# Varying a minibinder against a reverse transcriptase-like protein

The target is a reverse transcriptase-like protein.

Target sequence: MRLVLYADGAARGNPGPAGAGAVLYDEKGKLLAELAHPLGRATNNVAEYSALILGLEEAKRRGATAVDVRMDSLLVVQQMRGLWRIKHPGLVPLALRAGQLLASFPEREIHHVPREENSAADELSNRAIDEGEITA

Starting minibinder sequence: NNLIIKMLKIIEEEMKKIAKYLMKSAKESAEKEGEKPGDDSSSTDEKFNKQFRLWWELSRIYSILEKKLNQ

Every structure and binding outcome here is a computed prediction, with no affinity measurement behind it.

## Round 1: Serine 43 to aspartate

Ser43 sits in the loop between the binder's two helices and only grazes the target's Leu83. With aspartate in its place, predicted binding is stronger, and this becomes the best design so far.

Asp43 lies against target Arg85 and Lys87, forming both a salt bridge and a backbone-to-backbone hydrogen bond with Arg85. A negative charge probably suits this basic stretch of target loop.

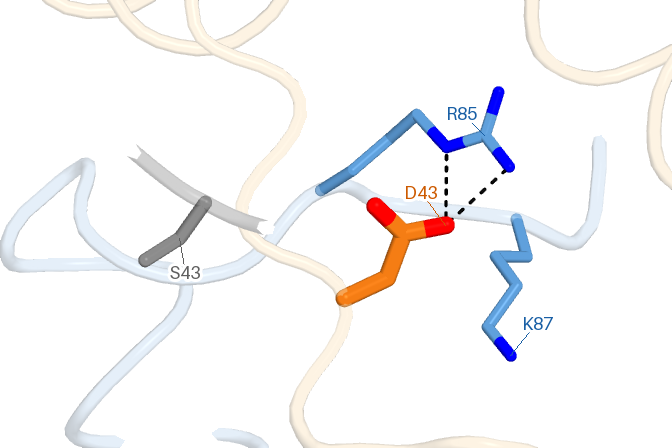
Serine 43 to aspartate beside Arg85 and Lys87, with the old binder laid onto the new pose, the old side chain gray, the new one orange and target residues blue. Each close-up shows one of several predicted models, with close polar atoms joined by dashes; the text counts only contacts that most of the models share.

## Round 2: Alanine 30 to lysine

Ala30, in the binder's first helix, rests against target Pro89. The lysine variant ranks lower than the best design so far, so alanine stays.

Lys30 still touches Pro89, but binder Met23 loses target Val92, and binder Asn49 loses its packing and hydrogen bond with target Leu83. A long, positive side chain near the target's Lys87 may unsettle the fit.

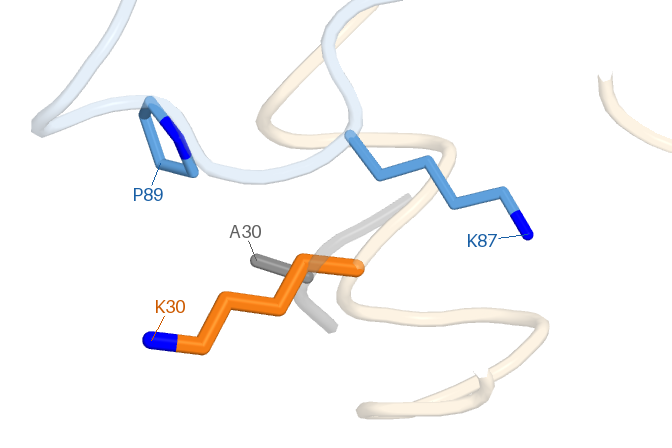
Alanine 30 to lysine, with target Lys87 and Pro89.

## Round 3: Serine 41 to methionine

In the binder's loop, Ser41 brushes target Trp84 and Lys87. Methionine leaves predicted binding about the same and is not kept.

Met41 finds no lasting partner, which may be why its extra hydrophobic surface brings no benefit. A hydrogen bond appears between the backbone of binder Asp39 and target Lys87.

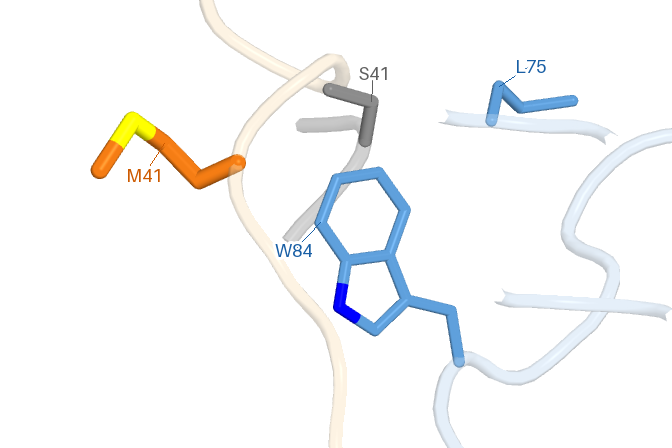
Serine 41 to methionine, with target Leu75 and Trp84.

## Round 4: Phenylalanine 48 to arginine

Phe48, in the binder's second helix, lies against target Arg85 and Ile86. The arginine variant is expected to be a much weaker binder, and phenylalanine remains.

This complex cannot be modelled reliably, so there are no new contacts to interpret. Repulsion between the added positive charge and Arg85 is a plausible cause.

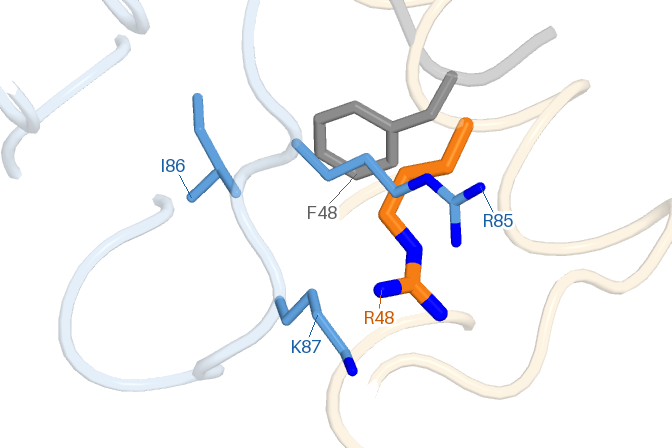
Phenylalanine 48 to arginine, with target Arg85, Ile86 and Lys87.

## Round 5: Alanine 30 to valine

Binder Ala30, still against target Pro89, now becomes valine. The variant ranks about level with the best design so far, which keeps its alanine.

Val30 holds the Pro89 contact, while binder Ser29 and Asn49 stop packing against target Lys87 and Leu83, respectively. A little extra bulk seems tolerable, suggesting that lysine's trouble is its charge or length.

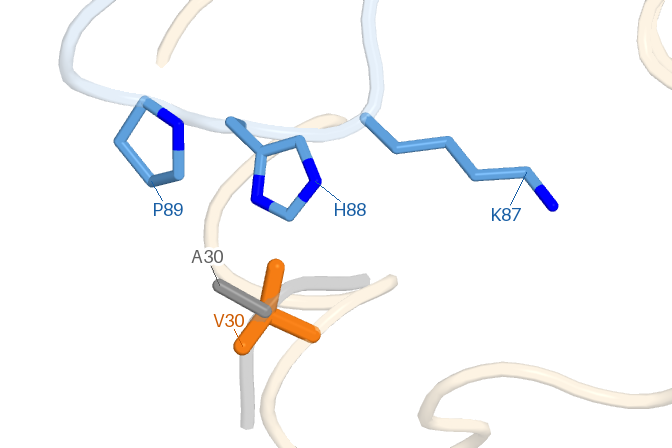
Alanine 30 to valine, with target Lys87, His88 and Pro89.

## Round 6: Serine 29 to alanine

Ser29, in the binder's first helix, hydrogen-bonds to target Arg85 and touches Lys87. Alanine ranks higher and is carried forward with Asp43.

Ala29 keeps the Lys87 contact but gives up the hydrogen bond, and binder Phe52 loses touch with target Ala95. The contacts do not explain the gain, though alanine's greater preference for helices might.

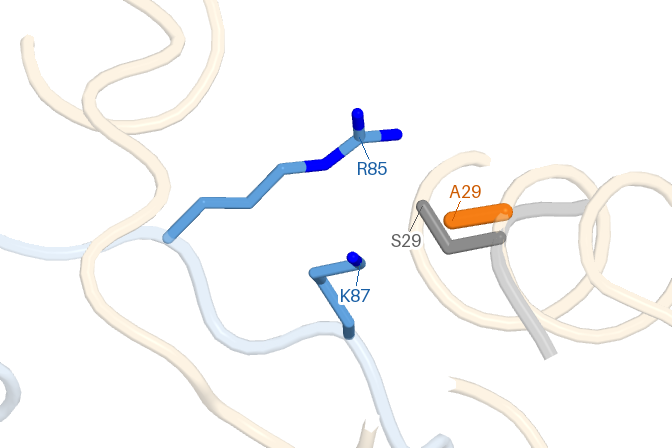
Serine 29 to alanine, with target Arg85 and Lys87.

## Round 7: Methionine 15 to lysine

Met15 lies in the binder's first helix and has no consistent contact with the target. Predicted binding is essentially unchanged with lysine, so methionine stays.

Lys15 just reaches target Gln100. Elsewhere, binder Phe52 regains target Ala95 and binder Ser42 loses target Trp84. Position 15 is probably too peripheral for this substitution to matter.

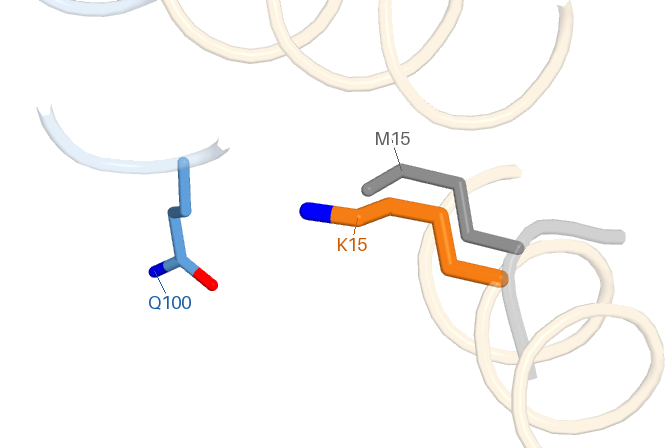
Methionine 15 to lysine, with target Gln100.

## Round 8: Tryptophan 56 to valine

Trp56, in the binder's second helix, presses against target Leu102, Ala103 and Arg108. With valine, predicted binding is far stronger, and the substitution joins the best design so far.

Val56 sits against Gly99 in a target helix, a contact that binder Trp55 gives up. Binder Phe52 also picks up target Ile86 and Ala95. Glycine has no side chain, so a compact residue opposite it may let the helices settle together better than bulky tryptophan does.

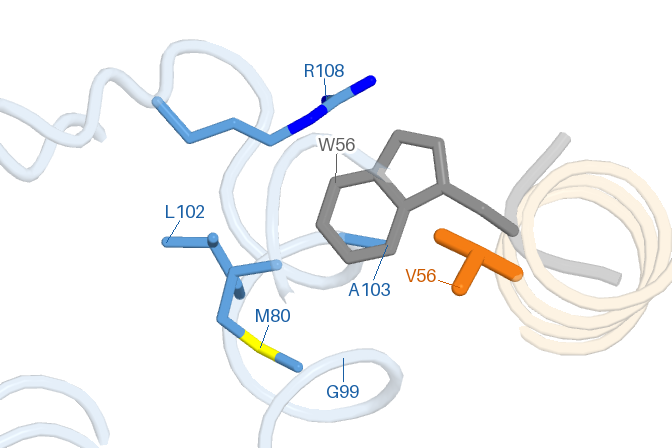
Tryptophan 56 to valine, with target Met80, Gly99, Leu102, Ala103 and Arg108.

## Round 9: Serine 41 to isoleucine

In the best design so far, binder Ser41 rests on target Trp84. Isoleucine makes no clear difference to the ranking and is set aside.

Ile41 touches the same tryptophan, while binder Ser25 loses its hydrogen bonds to target Arg85. A larger hydrophobic side chain apparently offers no net advantage here.

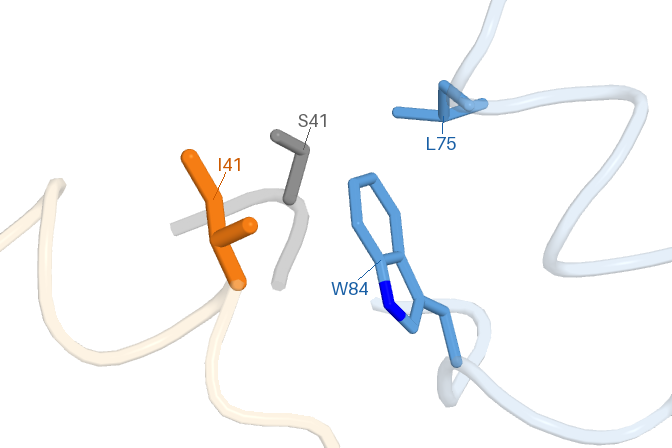
Serine 41 to isoleucine, with target Leu75 and Trp84.

## Round 10: Arginine 60 to phenylalanine

Arg60, in the binder's second helix, touches target Ala103 and sits near the similarly charged Arg108. The phenylalanine variant is expected to bind about equally well, and arginine is retained.

Phe60 lies against both residues without the charge conflict. Binder Trp55, Ser59 and Ser63 gain contacts, but Phe52 loses target Gly82 and Ile86, and Trp55 loses target Gln100. These shifts may cancel out.

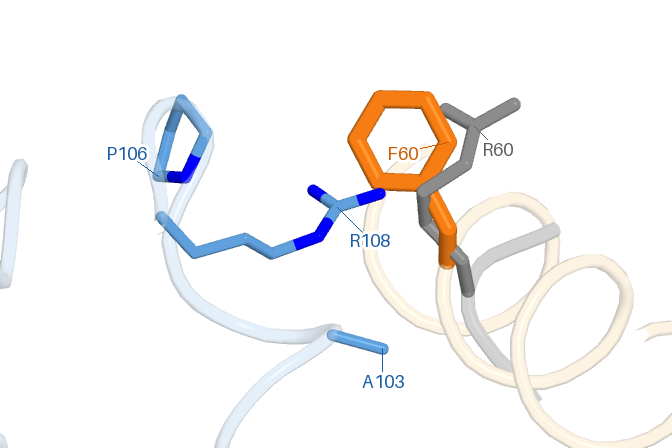
Arginine 60 to phenylalanine, with target Ala103, Pro106 and Arg108.

## Round 11: Serine 41 to glutamate

Binder Ser41, next to target Trp84, is replaced by an acidic residue. Predicted binding stays about where it is, and serine remains.

Glu41 has no stable target contact, although binder Ala30 gains one with target Pro89. Negative charge in this loop probably helps only where it can meet a partner, as Asp43 does.

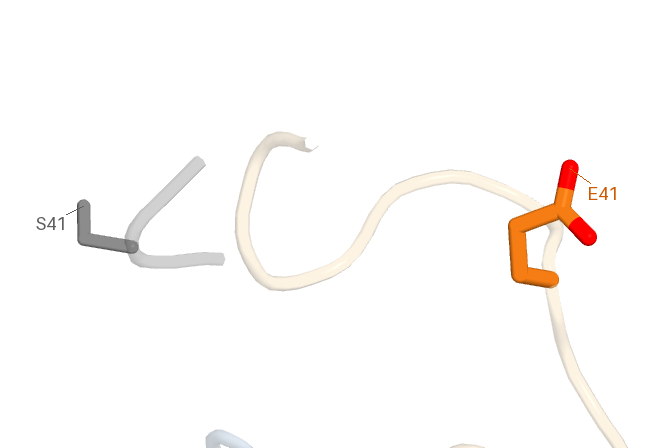
Serine 41 to glutamate, with the old binder laid onto the new pose and no target residue close enough to draw.

## Round 12: Phenylalanine 48 to glutamate

Glutamate replaces the ring of binder Phe48, which leans on target Arg85 and Ile86. The two designs rank about the same, so Phe48 stays.

Glu48 forms a salt bridge with Arg85 and a hydrogen bond to the backbone of Ile86. Among other shifts, binder Asp45 loses its own salt bridge to Arg85. Polar contacts seem able to replace the ring's packing, so the large drop with arginine probably reflects more than a missing ring, with positive charge the likely culprit.

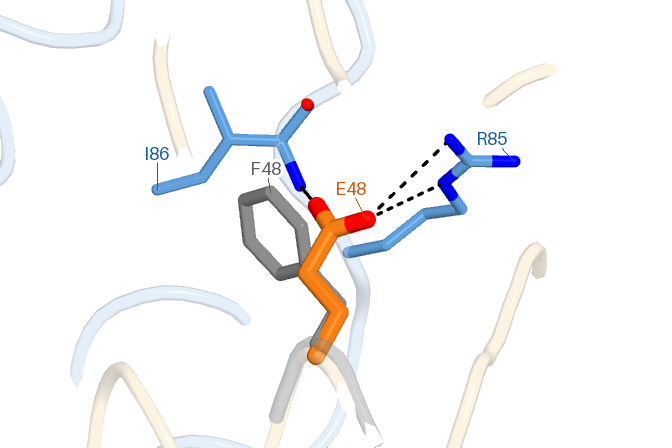
Phenylalanine 48 to glutamate, with target Arg85 and Ile86.

## Round 13: Phenylalanine 52 to glutamate

One helical turn along, binder Phe52 nestles among target Met80, Gly82, Ile86, Ala95 and Leu96. Predicted binding is far weaker with glutamate, and the substitution is dropped.

Glu52 only skims Gly82 and Ile86, and binder Asn49 loses its hold on target Gly82 and Leu83. Contacts gained elsewhere do not compensate. Unlike position 48, this site faces a largely hydrophobic patch, which probably offers a charged group nothing in return for shedding water.

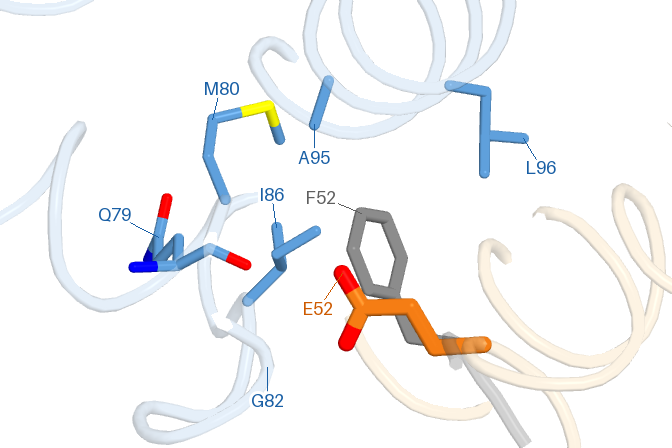
Phenylalanine 52 to glutamate, with target Met80, Gly82, Ile86, Ala95 and Leu96.

## Round 14: Glutamate 35 to leucine

Glu35, in the binder's loop, makes no persistent target contact in the best design so far. The leucine variant is expected to be a stronger binder and is carried forward.

Leu35 settles against target Lys87 and His88. Binder Ala26 and Glu33 now also pack against Lys87, and the backbone of binder Gly38 hydrogen-bonds to target Asn14, while binder Ser25 loses its bonds to target Arg85. Leucine may anchor the loop by covering the histidine ring and the hydrocarbon part of the lysine.

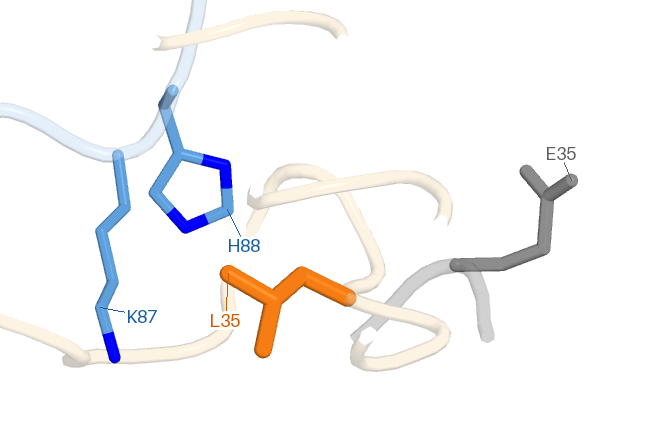
Glutamate 35 to leucine, with target Lys87 and His88.

## Round 15: Serine 42 to threonine

Ser42, in the binder's loop, touches target Trp84 and hydrogen-bonds to Gln79 and the backbone of Arg85. Threonine produces no real change in predicted binding and is not adopted.

Thr42 preserves all of these contacts and adds target Leu75, while binder Asp43 gains packing against Arg85. The hydroxyl that serine and threonine share is probably what counts.

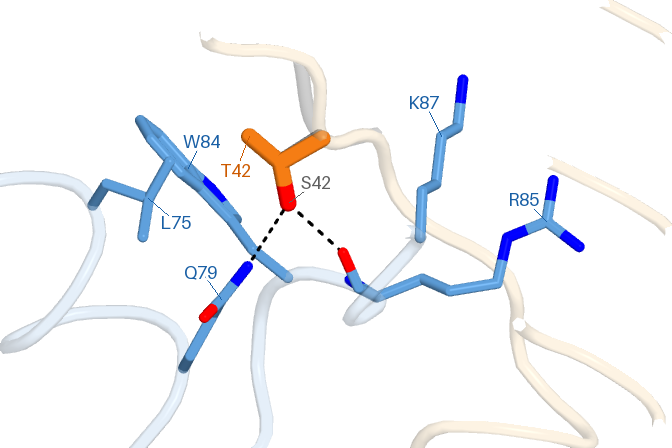
Serine 42 to threonine, with target Leu75, Gln79, Trp84, Arg85 and Lys87.

## Round 16: Lysine 27 to glutamate

Lys27, in the binder's first helix, lies against target Pro89. Reversing its charge leaves the ranking about the same, and lysine stays.

Glu27 makes the same contact, with no changes elsewhere. The proline probably meets the carbons near the backbone and is indifferent to the charged tip.

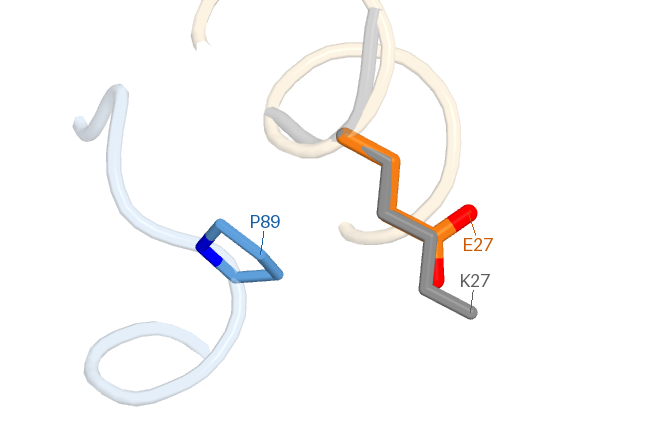
Lysine 27 to glutamate, with target Pro89.

## Round 17: Lysine 27 to asparagine

Binder Lys27, beside target Pro89, now becomes the shorter, neutral asparagine. Predicted binding is similar to that of the best design so far, so lysine is kept.

Asn27 still touches Pro89, although binder Ser42 loses its hydrogen bond to target Gln79. Positive, negative and neutral side chains all appear acceptable at position 27.

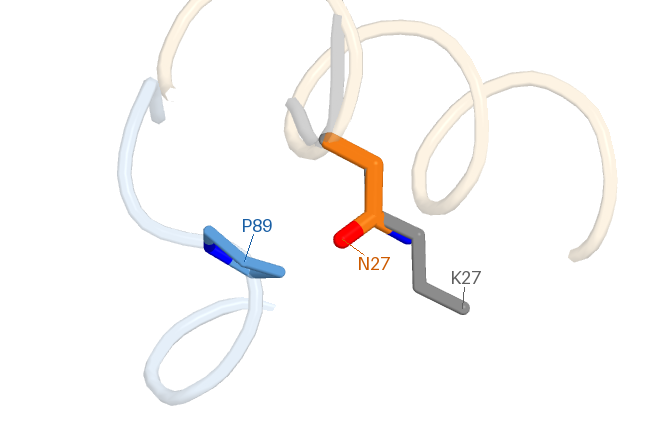
Lysine 27 to asparagine, with target Pro89.

## The best design and what the target wants

The best design overall combines serine 29 to alanine, glutamate 35 to leucine, serine 43 to aspartate and tryptophan 56 to valine. It is expected to be a far stronger binder than the start, and its interface is modelled with confidence.

Final sequence: NNLIIKMLKIIEEEMKKIAKYLMKSAKEAAEKEGLKPGDDSSDTDEKFNKQFRLWVELSRIYSILEKKLNQ

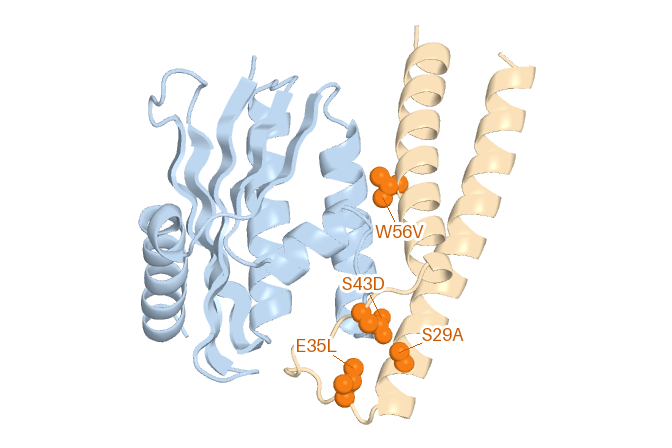
The whole final complex, with the target pale blue, the binder pale orange and side chains that differ from the start as orange spheres.

The predictions favor a binder that covers two neighboring surfaces. One is the hydrophobic patch around target Met80, Ile86, Ala95 and Leu96. It suits a large nonpolar side chain such as phenylalanine at binder position 52, with a compact valine at 56 facing target Gly99.

The other is the basic target loop around Arg85 and Lys87. Here the predictions favor aspartate at binder position 43, leucine at 35 and alanine at 29. Serine or threonine serves at 42, phenylalanine or glutamate at 48, and alanine or valine at 30. Binder positions 15, 27, 41 and 60 show little preference among the residues tried.

For stronger predicted binding, avoid glutamate at binder position 52, bulky tryptophan at 56, and long, positive side chains at 30 or 48, next to the target's own positive charges.